Client: What is the target, and where does the binder sit?

Consultant: It is a sigma-70-like protein from Dinghuibacter, possibly just one domain of it. The binder, a nanobody, sits on a mostly helical surface with a hydrophobic center and polar edges. Both structures and binding outcomes here come from computation, not measurement.

Client: These are the sequences, each numbered sequentially, without an antibody numbering scheme.

Target: MPDGQLVALLVKGDFAAYGQLIRRHQLLINKLGFVLTGDRKRASELVVATLMVLWTEREKVKDTIPFPCYLLELIVRLHKRNPPYLSDN

Starting nanobody, our first reference: QVQLVETGGGLVQAGGSLRLSCATSGFTGRIFMVGWYRQAPGKERELVASIIVGVGTKYADSVKGRFTISRDNAKNTISLEMNSLKPDDTAVYYCNIRLARDPYKSNWGQGTQVTVSS

The two are predicted to dock like this:
């Protein structure tokens, strides 16, 4: 199934489509996390945060650009904001 | 209400093995992430192993090759198989889940003590 069809399903809340998109682009998002942070632990935290935002803000996902480009925009935006990713009590 | 109950902790000699189990209940829907964390006295809680939707399993460097996380959806259980245990593995082990409907919220169990004697 092309990325465009999976994104359409993701926007409608299809968790299986979400999982398939992430699995397909896993190597890319992991590489982006490391390039941005320079550290394996921080990269992992940024990647997980990016996955959480992708899911929770799925209705905002752009279908006018390739999905890998949207992932890049998202992970860069989150890196620049420096939010707490997995920090819990 | 989400409920997590850890079992399987105890006292074991260095080099030994334990299997922790986490029974999950009180929720519906899909799981975003499951994990095992541990906290030794006077130290911060640290991630030991996790399963993340789309990504698969991840392990802390200190346990890689010795510990295995697994999930049984039919039984609603999360397991941590711990082999070649070391005194440094001594800690309270906590199960954690994050649901797809609210992935920012951690849901914790009460913890189970693992003590590894030399």
């Amino acid at each position: 199934m092309p990325d465009g069809q999976l994104v359409a399903l993701l926007v409608k809340g299809d968790f299986a489509a979400y999982g398939q998109l992430i699995r397909r682009h896993q190597l890319l998002i992991n590489k982006l996390g490391f390039v941005l942070t320079g550290d394996r632990k921080r990269a992992s935290e940024l990647v997980v945060a990016t996955l959480m935002v992708l899911w929770t803000e799925r209705e905002k996902v752009k279908d006018t650009i390739p999905f890998p480009c949207y992932l890049l925009e998202l992970i860069v935006r989150l890196h620049k904001r420096n939010p707490p990713y997995l920090s819990d009590n | 209400q989400v409920q997590l109950v850890e079992t399987g902790g105890g006292l074991v000699q260095a080099g030994g093995s334990l299997r922790l189990s986490c029974a999950t209940s009180g929720f519906t829907g899909r799981i975003f992430m499951v994990g095992w964390y541990r906290q030794a006295p006077g130290k911060e809680r640290e991630l030991v192993a996790s399963i993340i939707v789309g990504v698969g399993t991840k392990y802390a460097d200190s346990v890689k090759g010795r510990f295995t996380i697994s999930r049984d959806n039919a039984k609603n259980t999360i397991s941590l198989e711990m082999n070649s245990l070391k005194p440094d593995d001594t800690a309270v082990y906590y199960c954690n889940i994050r649901l797809a409907r609210d992935p920012y919220k951690s849901n914790w169990g009460q913890g189970t003590q693992v003590t590894v004697s030399s």

What does Ile52 to Gly in CDR2 do?

Consultant: It is predicted to be deleterious. Ile52 only grazes target Val48 and Leu51, yet without it the nanobody cannot be placed reliably. Glycine may leave a gap or loosen the loop.

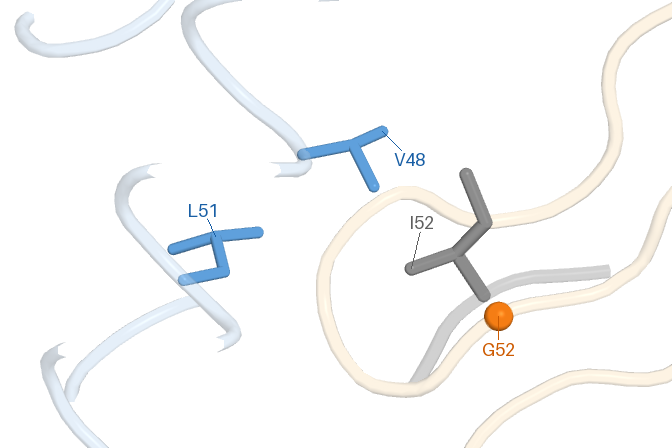
Ile52 to Gly near target Val48 and Leu51, with the old side chain gray, the new one orange and target residues blue. Dashes in these pictures mark polar contacts in a single prediction; the text follows the consensus of the predictions, so the two can differ.

Client: And Ile31 to Trp in CDR1?

Consultant: Predicted binding is weaker. Ile31 brushes target Phe15, and with tryptophan the pose becomes uncertain. So marginal a contact does little to explain why.

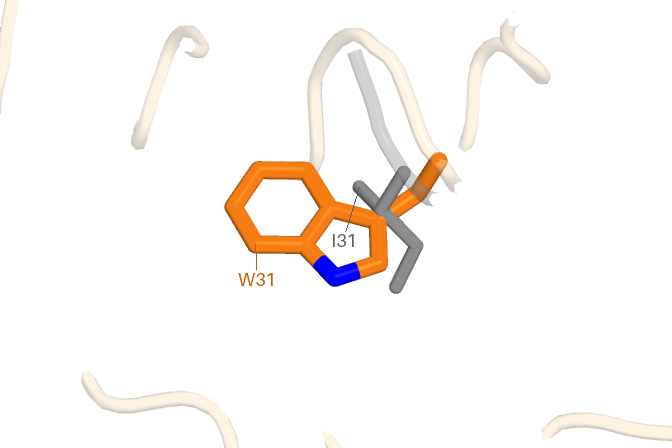
Ile31 to Trp, with no target residue close enough to draw.

Client: What about Pro103 to Val with Tyr104 to Leu, in CDR3?

Consultant: That variant comes out behind in the prediction. Both original residues rest on target Met52 and Thr56, and their replacements yield no dependable pose. Proline's rigidity, tyrosine's broad ring or both may matter.

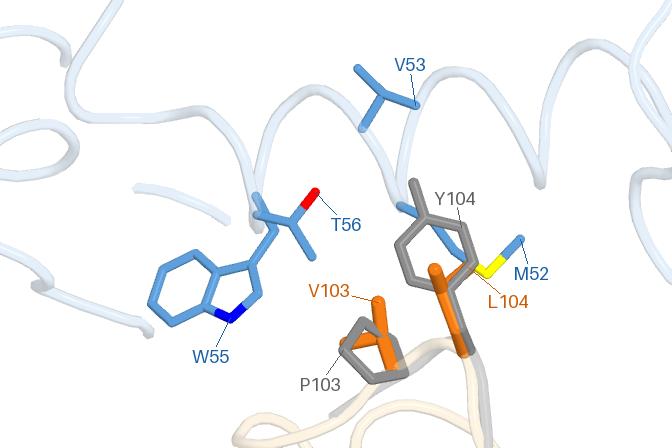
Pro103 to Val and Tyr104 to Leu, overlaid on the reference pose near target Met52 and Thr56.

Client: How does Gly56 to Met in CDR2 fare?

Consultant: Predicted affinity rises sharply, making this the reference. Glycine has no stable contact, whereas methionine reaches target Gln26 and Leu51, probably filling vacant space with its flexible, nonpolar chain. Nearby, binder Met33 and Ile52 settle against target Val48, and binder Phe32 trades Leu51 for Trp55. Binder Val53 and Ala100 lose target Phe15.

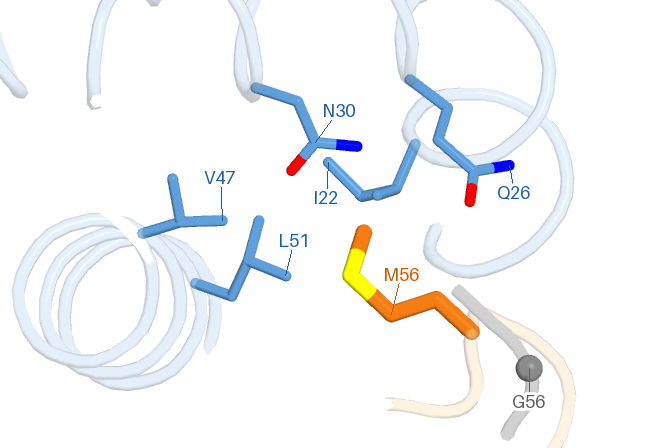
Gly56 to Met among target Ile22, Gln26, Asn30, Val47 and Leu51.

Client: What of Arg101 to Ser with Tyr104 to Gly, both in CDR3?

Consultant: Predicted binding is much weaker. Neither residue at 101 holds a steady contact. Tyr104, however, lies against target Met52, Thr56 and Tyr85 and hydrogen-bonds to Thr56, while glycine just skims Met52 and Ser87. The missing ring is the likelier cause, though this pair cannot establish that.

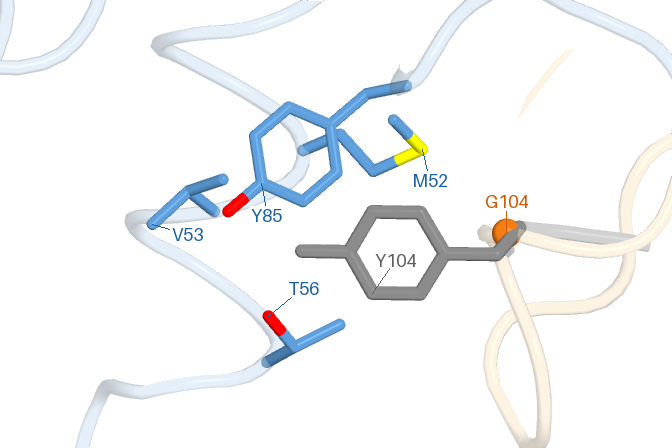
Tyr104 to Gly near target Met52, Val53, Thr56 and Tyr85.

Client: And Arg30 to Glu with Phe32 to Tyr, in CDR1?

Consultant: The pair is predicted to be deleterious. Position 30 still touches target Phe15. Tyr32 keeps the ring's contacts with target Phe15, Tyr18, Met52 and Trp55, adding hydrogen bonds to Tyr18 and the Met52 backbone. Binder Lys58 switches its hydrogen bond from Asn30 to Ser44, while binder Met33 loses Val48 and Tyr104 loses Tyr85. Burying a hydroxyl may cost more than its bonds repay, but either mutation could be responsible.

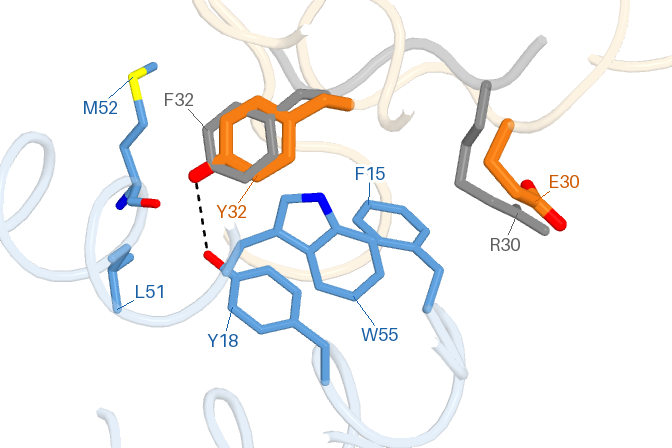
Arg30 to Glu and Phe32 to Tyr near target Phe15, Tyr18, Met52 and Trp55.

Client: What happens with Met33 to Gly in CDR1 and Arg98 to Ser in CDR3?

Consultant: Predicted affinity falls steeply. Met33 leans on target Val48 and Arg98 on target Met52. Shortening both leaves the docking unresolved, perhaps by removing support from the hydrophobic center.

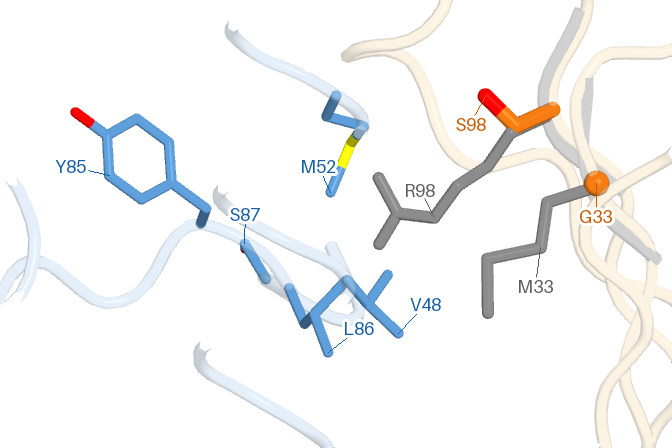
Met33 to Gly and Arg98 to Ser, overlaid on the reference pose near target Val48 and Met52.

Client: Ile31 to Lys in CDR1, with Ser106 to Tyr in CDR3?

Consultant: This comes out far behind in the prediction. Ile31 and Ser106 only brush target Phe15 and Asp88, respectively, yet the variant has no reliable placement. The contacts leave that unexplained.

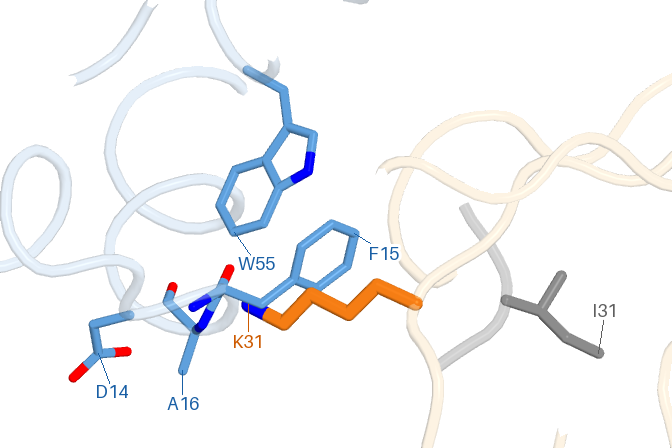
Ile31 to Lys, overlaid on the reference pose near target Asp14, Phe15, Ala16 and Trp55.

Client: How about Arg30 to Trp with Ala100 to Met, in CDR3?

Consultant: Together they are predicted to be strongly deleterious. Arg30 touches target Phe15, and Ala100 makes a backbone hydrogen bond to target Trp55. With bulkier residues no convincing pose emerges, possibly because either one crowds this aromatic corner.

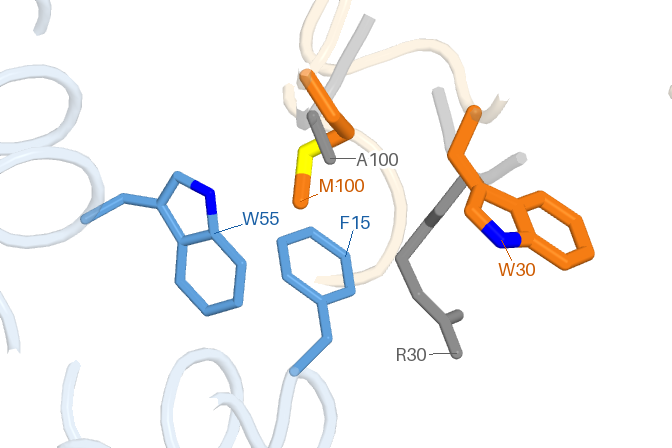
Arg30 to Trp and Ala100 to Met beside target Phe15 and Trp55.

Client: And Lys58 to Leu in CDR2, with Tyr104 to Leu?

Consultant: Predicted affinity falls. Lys58 hydrogen-bonds to target Asn30 and lies along Ser44 and Val48, whereas leucine merely grazes Val48. Leu104 retains only target Tyr85, and binder Pro103 loses Met52 and Thr56. Binder Asp61 gains packing against target Arg40, but that apparently cannot offset the losses.

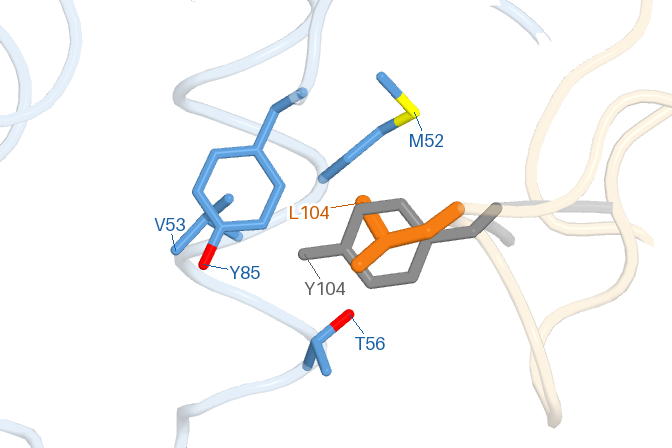
Tyr104 to Leu near target Met52, Val53, Thr56 and Tyr85.

Client: What does Phe32 to Ile do alone?

Consultant: Predicted binding is far weaker. The ring nestles among target Phe15, Tyr18, Met52 and Trp55, and with isoleucine the pose is uncertain. Hydrophobicity alone seems insufficient, as this pocket appears to suit a flat aromatic ring.

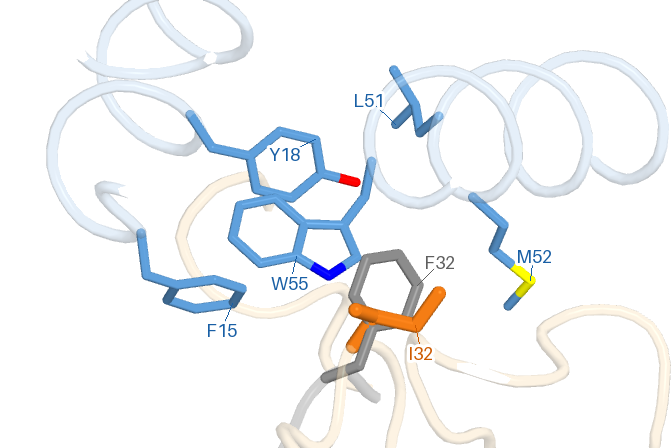
Phe32 to Ile among target Phe15, Tyr18, Leu51, Met52 and Trp55.

Client: Arg98 to Tyr with Tyr104 to Gly?

Consultant: The prediction puts it well behind. Both original side chains contact target Met52, and the variant lacks a trustworthy pose. A ring at 98 apparently does not make up for the one removed at 104.

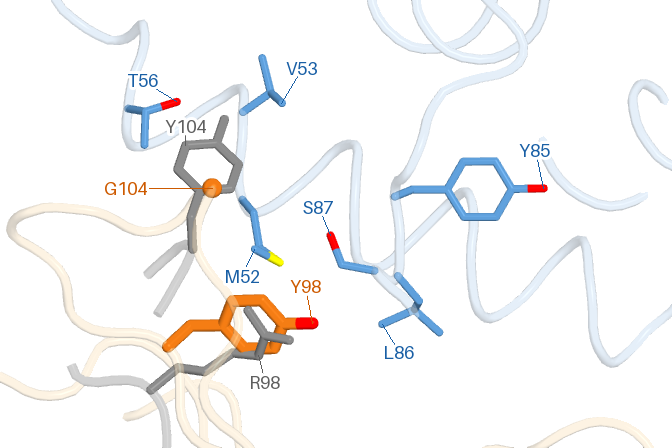
Arg98 to Tyr and Tyr104 to Gly near target Met52, Thr56, Tyr85 and Ser87.

Client: What about Lys58 to Gly with Pro103 to Lys?

Consultant: Predicted affinity drops greatly, with no settled docking. Glycine cannot reproduce the bond from Lys58 to target Asn30, and lysine replaces the rigid proline on target Met52 and Thr56 with a flexible, charged chain. Either could account for it.

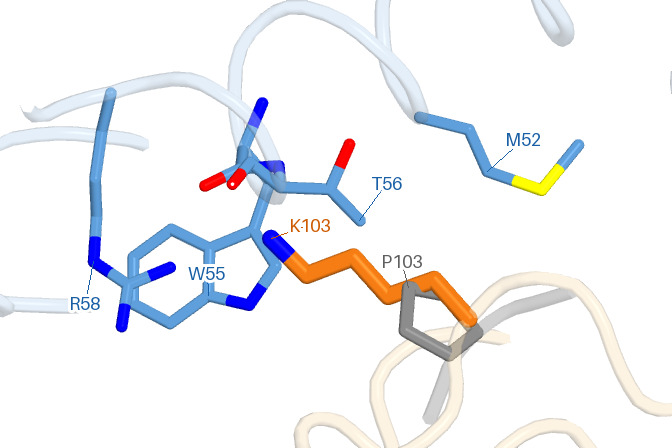
Pro103 to Lys, overlaid on the reference pose near target Met52, Trp55, Thr56 and Arg58.

Client: And Tyr104 to Gly by itself?

Consultant: It is predicted to be strongly deleterious. The packing and hydrogen bond with target Thr56 vanish, leaving faint contact with Met52 and Tyr85. This mutation alone could therefore explain the poor predictions for both pairs containing it.

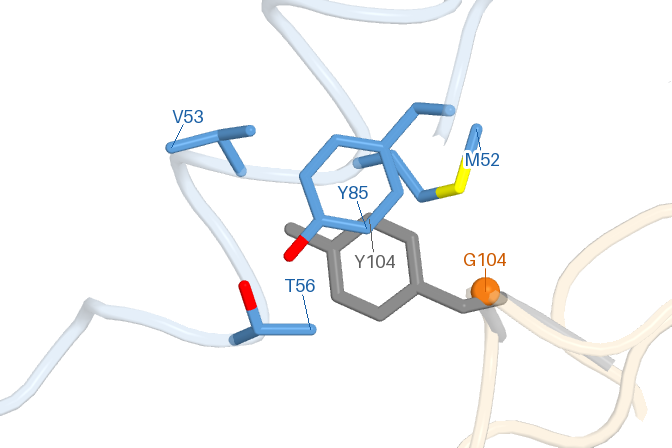
Tyr104 to Gly beside target Met52, Val53, Thr56 and Tyr85.

Client: How about Lys58 to Arg with Tyr104 to Phe?

Consultant: The pair is predicted to be beneficial and becomes the reference. Arg58 hydrogen-bonds to target Ser44 instead of Asn30 and still touches Val48. Phe104 gives up Tyr85 and the Thr56 hydrogen bond but covers target Met52, Val53 and Thr56. That suggests the ring matters more than the hydroxyl, although neither mutation can take sole credit.

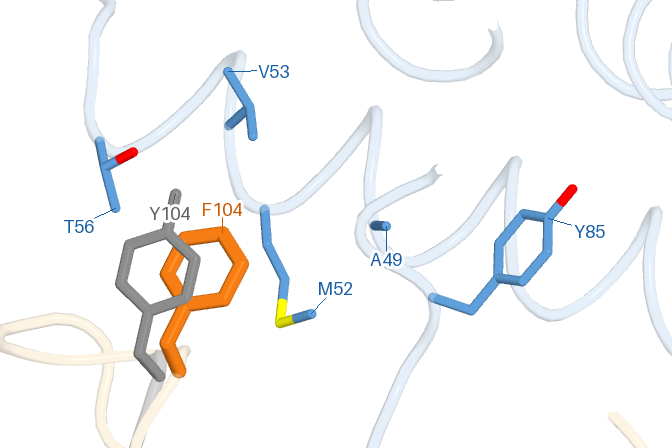
Tyr104 to Phe near target Ala49, Met52, Val53, Thr56 and Tyr85.

Client: And Arg30 to Asp with Thr57 to Ile, in CDR2?

Consultant: Predicted binding is stronger, so the reference takes both. Asp30 keeps touching target Phe15, and neither residue at 57 has a lasting contact. Binder Val53 gains target Phe15 and Tyr18, Phe32 exchanges Phe15 and Trp55 for Leu51, and Gly54 loses a backbone hydrogen bond to target Arg23. The loops may settle differently, but the contacts give no clear cause.

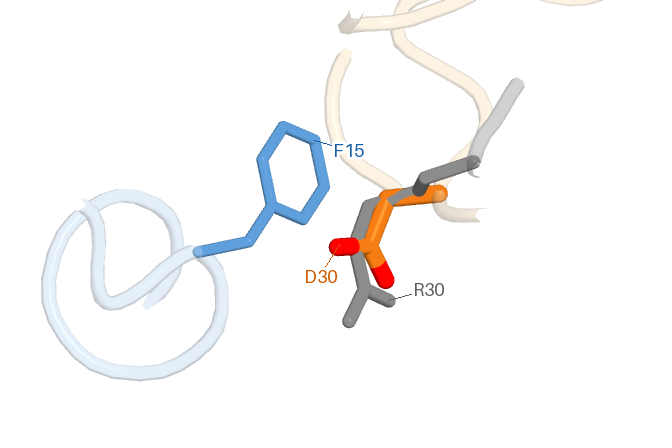
Arg30 to Asp beside target Phe15.

Client: Which design is best overall?

Consultant: That latest reference, carrying Asp30, Met56, Ile57, Arg58 and Phe104. Its interface is confidently modelled, and its predicted binding is far stronger than the starting nanobody's.

Final sequence: QVQLVETGGGLVQAGGSLRLSCATSGFTGDIFMVGWYRQAPGKERELVASIIVGVMIRYADSVKGRFTISRDNAKNTISLEMNSLKPDDTAVYYCNIRLARDPFKSNWGQGTQVTVSS

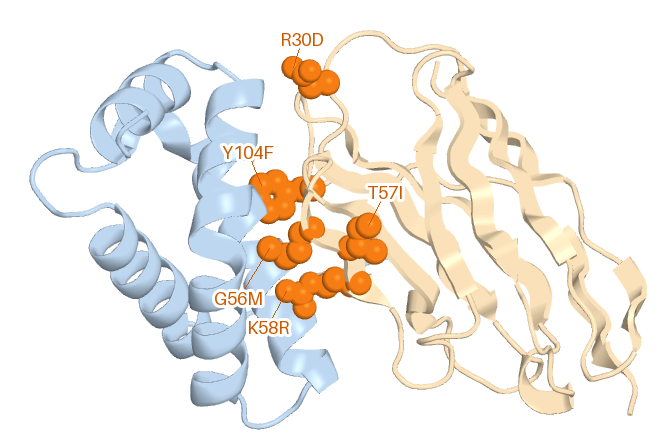
The final complex, with the target pale blue, the binder pale orange and side chains differing from the start as orange spheres.

Client: So what does this target want from a binder?

Consultant: The predictions favor nonpolar coverage of its helices. That means binder Phe32 against target Tyr18, Leu51 and Met52, methionine at 56 reaching Gln26, Val47 and Leu51, and an aromatic ring at 104 over Met52 and Thr56. Binder Ile52 is worth keeping against target Val48, as are, less certainly, Met33, Ala100 and Pro103.

At the polar edge, they favor a long hydrogen-bond donor at 58, where arginine reaches target Asn30 and Ser44 in the final model. Binder Asp61 keeps a salt bridge to target Arg40, though binder Lys64 brings a like charge close by.

They disfavor glycine at 52 or 104, isoleucine at 32 and tryptophan at 31. Variants with leucine at 104, or with Met33, Arg98 or Pro103 replaced, also fall behind in the prediction, though always with a second mutation.